The target is 8-oxo-dGTP diphosphatase from Actinomycetes: MPNQVVVAGAIIRSGTVLVAQRNRPPELAGRWELPGGKVADGETEQGALVRELAEELGVAVAVGDRLGQDVALGETTVLRAYRVTLLDGEPHPRDHQALRWVAAADLDGVDWVPADRGWVPDLVAAL

The starting binder is a 77-residue minibinder: MPKRLDREAFEAILARARERFPEVKIDLVIPGPGGRMENAIVNLEHPNGIVLGARSKDRNAPFTEEELLEFLERYAQ

Backbone model:
Amino acid sequence: MPNQVVVAGAIIRSGTVLVAQRNRPPELAGRWELPGGKVADGETEQGALVRELAEELGVAVAVGDRLGQDVALGETTVLRAYRVTLLDGEPHPRDHQALRWVAAADLDGVDWVPADRGWVPDLVAAL
Amino acid sequence: MPKRLDREAFEAILARARERFPEVKIDLVIPGPGGRMENAIVNLEHPNGIVLGARSKDRNAPFTEEELLEFLERYAQ
Repeated sequence: MPNQVVVAGAIIRSGTVLVAQRNRPPELAGRWELPGGKVADGETEQGALVRELAEELGVAVAVGDRLGQDVALGETTVLRAYRVTLLDGEPHPRDHQALRWVAAADLDGVDWVPADRGWVPDLVAAL
Repeated sequence: MPKRLDREAFEAILARARERFPEVKIDLVIPGPGGRMENAIVNLEHPNGIVLGARSKDRNAPFTEEELLEFLERYAQ
């Protein structure tokens, strides 16, 4: 069993998904990811994702079904993606360099954080 | 200027919402130390498993009463 879960949100709107450009650490700065963060003690995965997206993007969201498969990050951490619907607000990058809405045809060309790239087929299927 | 909710006012609104929407799990979540109300998040968990939530539109201020009531009225149904 992993000791840490990291959740990520595939926020889908009008045939596009929101990707967020990492600001740090230096080896990942400038690469793109599905936004999210660590699940804290006492949180559900869905509740953690609501919190992280509210903090990072300033939006109200609904967290739905899992998207894609778990991604192992070393021996003790797992990364999980969820489908997310934007309920209210326009996303603004608080912790990221930039945000981008990306259509299915353009997803393969995104300079992904390596952990997230495996979800491209799942994202294409969901768009 | 709309009044920003303290914890007691926020919880009073949620208590009334729970009476109106008994099948939805409605919670105040305040991440971080010190219980700072500008960080407050309202969470709704519907019986179908969907989890919804929001924080105040001004990231540096708590919810107004109007913001919280509008969110609950729109999404707790």

The site considered here includes a helical stretch of the target (Gln46, Gly47, Val50, Arg51, Ala54, Glu55), strand residues Ala60 to Val63, Leu87 and Asp88, and loop residues Glu43 and Arg94. All structures and outcomes below are computed predictions, and none has been measured in an experiment. Each variant is compared with the parent sequence, meaning the best binder design so far.

Is the L52V+G53A variant an improvement or a regression in binding?

Result: A predicted regression. Both edits lie in the binder's third strand, where they shorten a hydrophobic side chain and add a methyl group next door. Neither the parent nor the variant has a reliable placement on the target, so contacts cannot explain the difference. The edits are dropped.

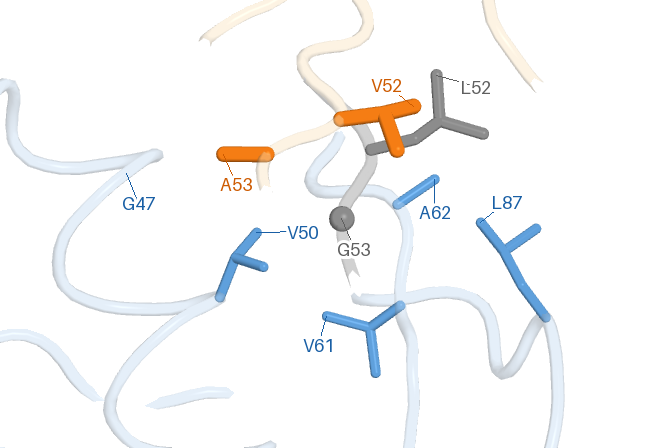
L52V+G53A is shown near target Gly47, Val50, Val61, Ala62 and Leu87, with old side chains gray, new ones orange and target residues blue. Each close-up shows one of several predicted models, with close polar atoms joined by dashes; some don't hold up in repeat predictions, and the text doesn't count them.

Would I50F make the binder better?

Result: Probably not; it looks worse in the model. An aromatic ring replaces a branched aliphatic side chain in the third strand, and the binder's position remains uncertain. Ile50 stays.

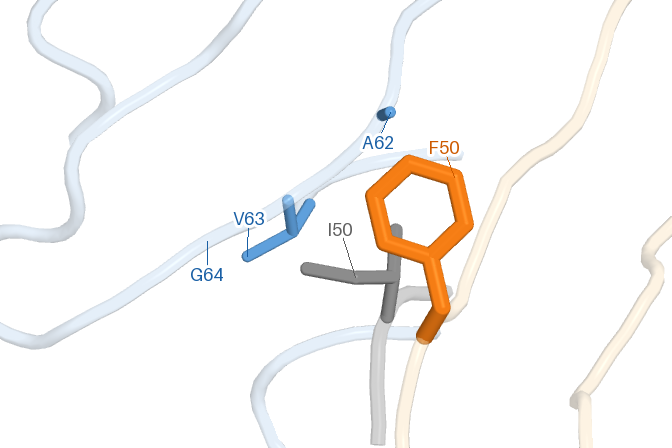
I50F is shown with target Ala62, Val63 and Gly64.

Is there any binding benefit from P31N+I50F?

Result: None; the pair is a predicted liability. Replacing the binder's loop proline with a more flexible, polar asparagine does not rescue Phe50. There is still no dependable interface to interpret, and neither edit is kept.

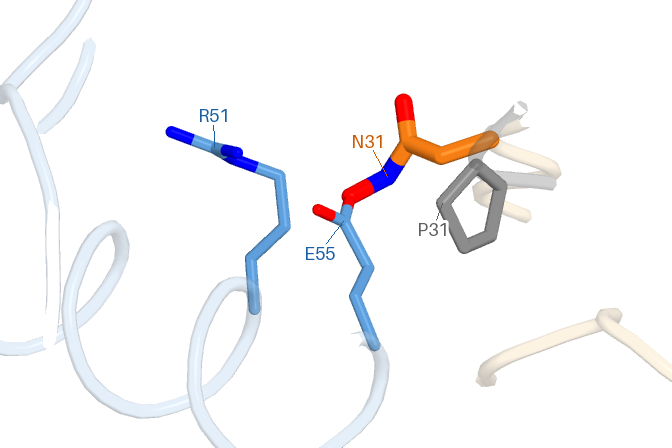
P31N is shown near target Arg51 and Glu55, with the old binder laid onto the new pose.

How does the K25E variant bind compared with the parent sequence?

Result: It is predicted to bind more weakly. The edit reverses a charge in the binder's first strand, but without a settled pose the loss cannot be tied to any target residue. Lys25 stays.

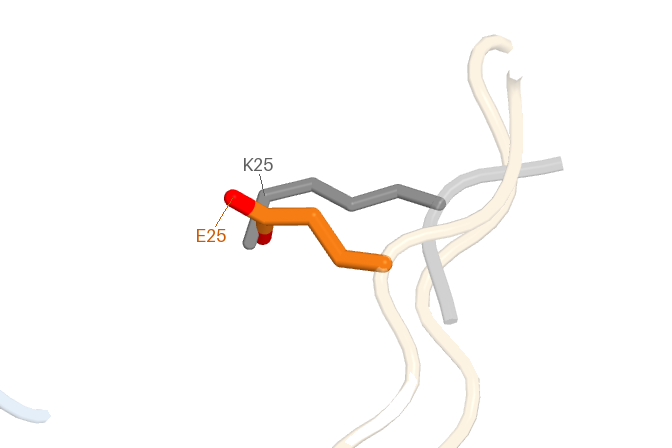
K25E is shown with no target residue close enough to draw.

Is P31N+A54W positive, negative or null for affinity?

Result: Negative, the prediction suggests. The loop edit now accompanies a bulky tryptophan in the binder's third strand. The docking remains unresolved, leaving the cause unclear, and the starting design remains the parent.

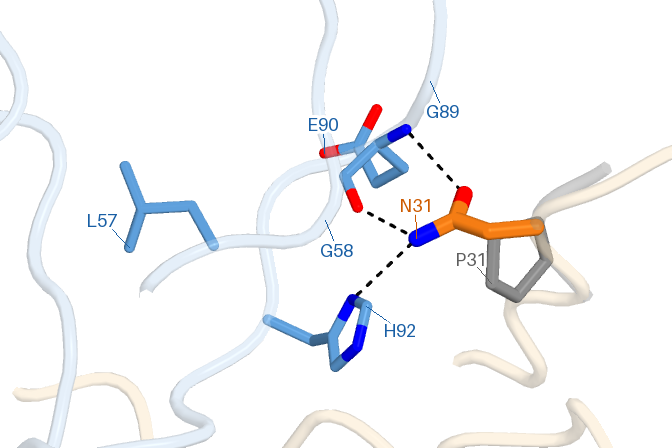
P31N is shown near target Leu57, Gly58, Gly89, Glu90 and His92, with the old binder laid onto the new pose.

Only variants that improve binding are worth keeping. Does L52K qualify?

Result: It qualifies; predicted binding goes up sharply. The binder had no clear placement with Leu52, but now adopts a defined one, with third-strand Lys52 resting against target Ala62 and Leu87. Beside it, binder Val51 forms a backbone hydrogen bond with target Val63, as paired strands do.

Lysine can lay its methylene groups on a nonpolar patch while leaving its charged tip in water. That may suit a partly exposed position better than leucine or the valine tried earlier, though this is an inference, and Lys52 shows no salt bridge to the target. L52K is carried forward.

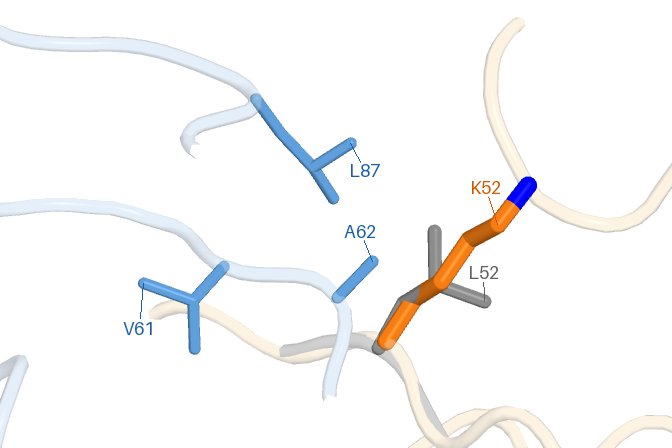
L52K is shown with target Val61, Ala62 and Leu87.

Is V51I+R59W an improvement or a regression relative to this new parent sequence?

Result: A large predicted regression. In the parent, binder Val51 leans on target Gln46 besides making its backbone bond, while Arg59, in a binder loop, lies against target Arg94. The variant loses its defined placement. An extra methyl group could crowd the paired strands, or tryptophan could fit poorly in the loop; the two effects cannot be separated. Both edits are dropped.

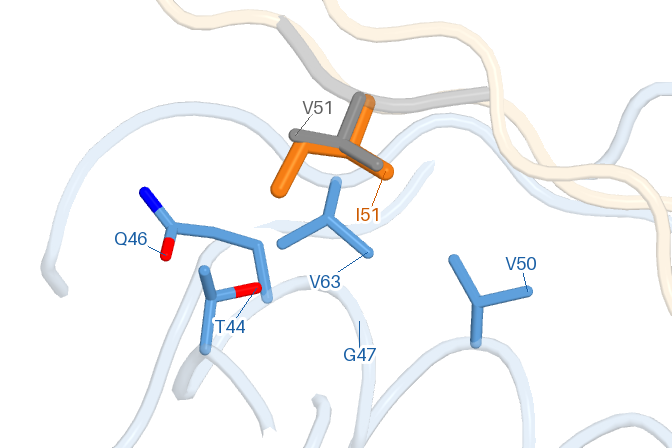
V51I is shown on the earlier design's pose, near target Thr44, Gln46, Gly47, Val50 and Val63.

Would R59F make the binder better?

Result: Probably not; it is predicted to be far worse. Binder Arg59 puts a positive charge close to target Arg94, so removing it seems attractive, yet with Phe59 the binder no longer docks convincingly. The contacts do not explain why. Arg59 stays.

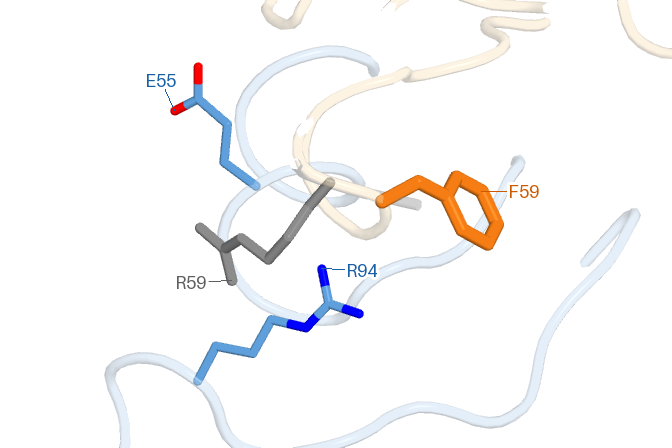
R59F is shown on the earlier design's pose, beside target Glu55 and Arg94.

Does I50Q+A54F bring any binding benefit?

Result: None; it is a serious liability in the model. In the parent's third strand, Ile50 only grazes target Ala62, Val63 and Gly64, while binder Ala54 sits against target Ala60. The variant has no trustworthy pose. A phenyl ring may be too large where two alanines met, but the polar Gln50 could also contribute. The parent is unchanged.

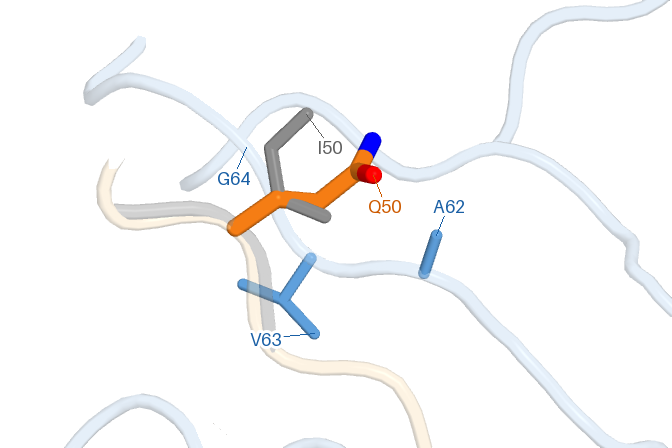
I50Q is shown with target Ala62, Val63 and Gly64.

How does K52L+R59P bind compared with the parent sequence?

Result: It is expected to bind much more weakly. The defined pose disappears, and with it the contacts of binder Lys52 with target Ala62 and Leu87 and of binder Arg59 with target Arg94. Undoing L52K could account for this, although proline may also distort the loop. Neither edit is retained.

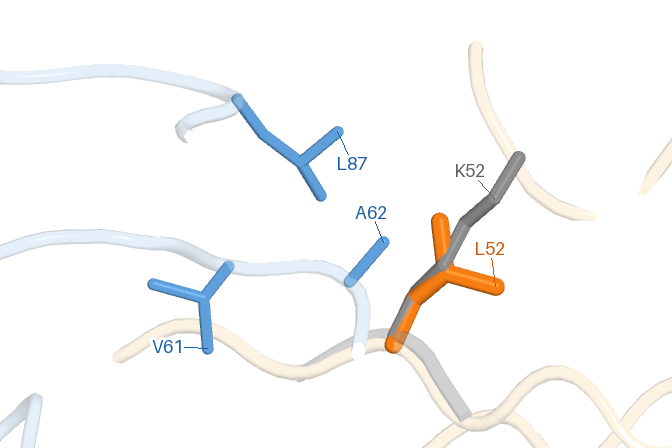
K52L is shown with target Val61, Ala62 and Leu87.

How should I41L+I50T be rated for affinity: positive, negative or null?

Result: Positive, by prediction. In the binder's second strand, Ile41 touched target Arg51, whereas Leu41 reaches both Val50 and Arg51 on that helix. Binder Thr50 brushes target Ala62 and Val63, giving up the faint contact with Gly64. Elsewhere, binder Lys57 gains a salt bridge with target Asp88.

Leucine branches farther from the backbone and may fit the helix better, while a small polar threonine may suit a position with so little contact. Neither edit is isolated, and both are carried forward.

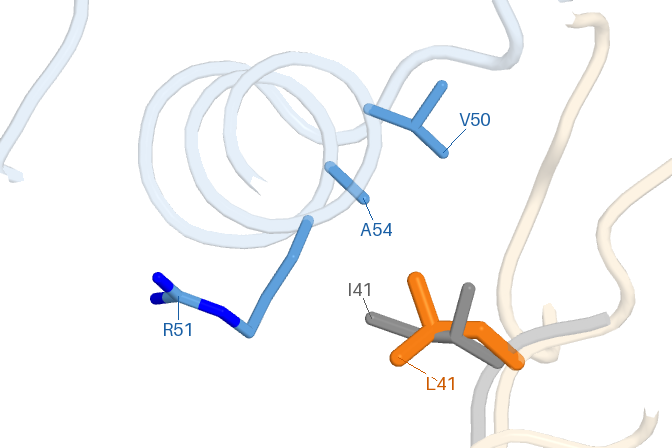
I41L is shown with target Val50, Arg51 and Ala54.

If the budget covers only improved binders, does I30L+R59F qualify?

Result: It does not; predicted binding falls steeply. Of these two binder loop residues, Ile30 had no consistent target contact and Arg59 lay against target Arg94. The variant cannot be placed reliably. The earlier loss with R59F makes that edit the likelier cause, without clearing I30L. Both are dropped.

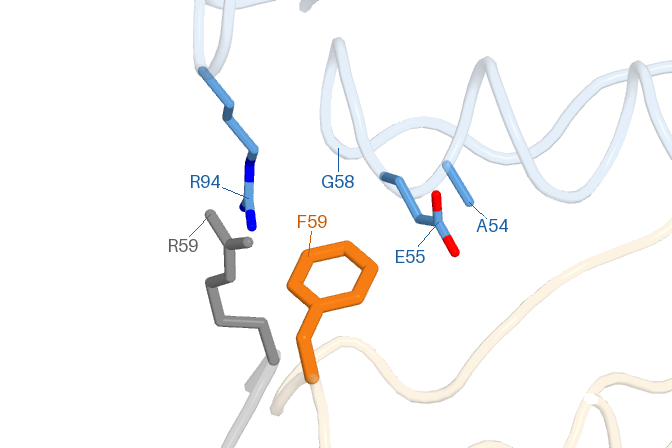
R59F is shown with target Ala54, Glu55, Gly58 and Arg94.

With Leu41 and Thr50 in the parent sequence, is R59F alone an improvement or a regression?

Result: A large regression in the model. Exchanging the arginine that meets target Arg94 again leaves the binder without a settled position. I30L is therefore not needed for a loss of this kind. The parent is unchanged.

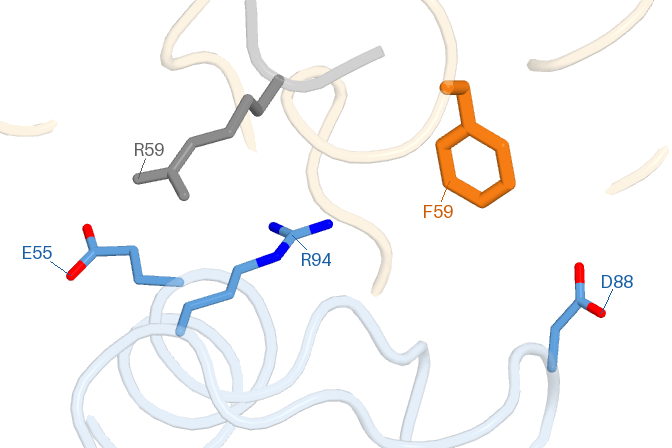
R59F is shown on the earlier design's pose, near target Glu55, Asp88 and Arg94.

Would N43L+R59F make the binder better?

Result: Probably, yes; predicted binding improves. In the binder's second strand, Asn43 only skimmed target Gly47 and Val50, whereas Leu43 packs against both. Glycine leaves an open patch on a helix that a nonpolar side chain can cover. Binder Phe59 now lies against target Glu55 and Arg94, without the like-charge pairing of Arg59.

Other contacts shift too. Binder Arg55 gains a salt bridge with target Glu55. Target Asp88 loses its bridge to binder Lys57 but gains one to binder Arg74, along with a hydrogen bond from binder Tyr75.

Since R59F alone fares badly in the same parent, N43L makes the difference, perhaps by anchoring the binder well enough for the ring to settle. N43L is not tried alone, so whether Phe59 helps or is merely tolerated is unknown. Both edits are carried forward.

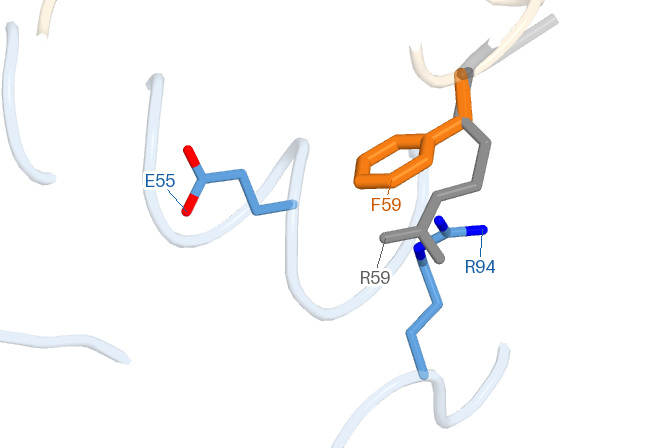
R59F is shown with target Glu55 and Arg94.

Is any binding gained from V51D+F71V?

Result: None; the pair is a major predicted liability. Binder Val51 contacted target Gln46 and paired with the backbone of target Val63, while Phe71, in the binder's second helix, covered target Leu87. No dependable pose survives. Aspartate is a poor strand former and costly to bury, and valine has less reach than phenylalanine, so either edit could be responsible. Both are dropped.

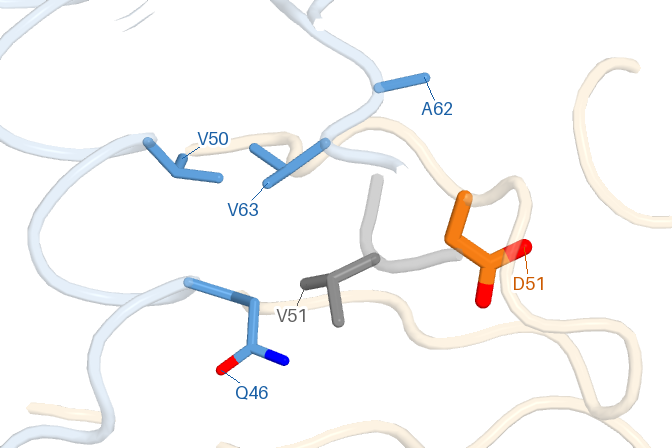
V51D is shown on the earlier design's pose, near target Gln46, Val50, Ala62 and Val63.

How does L28Y+L41I bind compared with the parent sequence?

Result: It is predicted to bind more weakly. Position 28, in the binder's first strand, makes no lasting target contact as leucine or tyrosine, and binder position 41 meets target Arg51 either way. The contact changes lie elsewhere. Binder Arg55 and Arg74 lose their salt bridges to target Glu55 and Asp88, binder Phe71 leaves target Leu87, and binder Lys57 regains its bridge to Asp88. The edits may shift how the binder sits, though neither can be singled out. They are not kept.

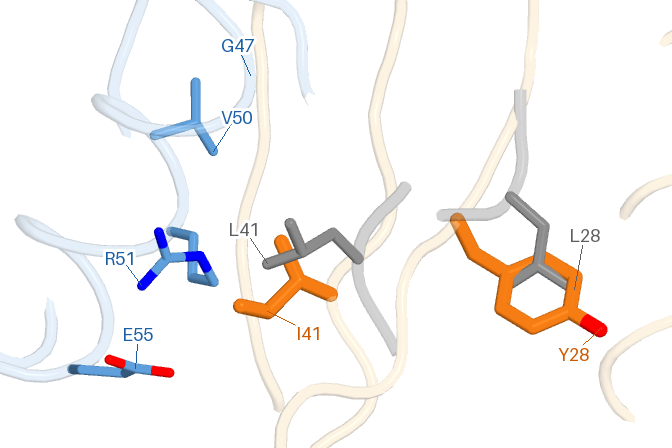
L28Y+L41I is shown with target Gly47, Val50, Arg51 and Glu55.

The best design overall carries I41L+N43L+I50T+L52K+R59F. It has a confidently modelled interface and is predicted to be far better than the start.

Its sequence is: MPKRLDREAFEAILARARERFPEVKIDLVIPGPGGRMENALVLLEHPNGTVKGARSKDFNAPFTEEELLEFLERYAQ

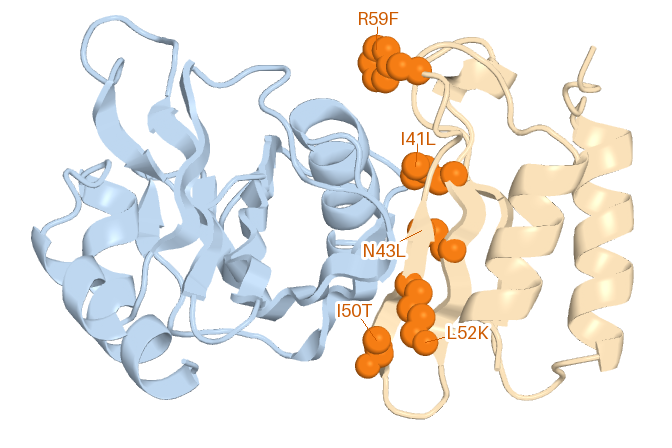
The final complex is shown with the target pale blue, the binder pale orange and the side chains that differ from the start as orange spheres.

Against this target, the predictions favor a binder strand that pairs with the target's, through backbone hydrogen bonds from binder Val51 to target Val63 and from binder Gly53 to target Val61. Along that strand, the clearest preference is for lysine at 52, a long side chain with a polar tip lying over target Ala62 and Leu87. Compact residues at binder positions 50, 51, 53 and 54 also appear suitable, although that evidence comes mostly from paired edits.

On the target helix, the favored design places leucine at 43 against Gly47 and Val50, with binder Leu41 and Pro31 against Arg51. Binder Phe71 and Tyr75 provide aromatic cover for target Leu87, and binder Arg55 and Arg74 supply positive partners for target Glu55 and Asp88.

The predictions argue against returning to leucine at binder position 52 and, less conclusively, against extra bulk or negative charge at 51, large rings at 50 or 54, and a smaller residue at 71. Phenylalanine at 59, beside target Arg94, fares well only together with Leu43, so removing an apparent charge conflict is best judged along with the rest of the interface.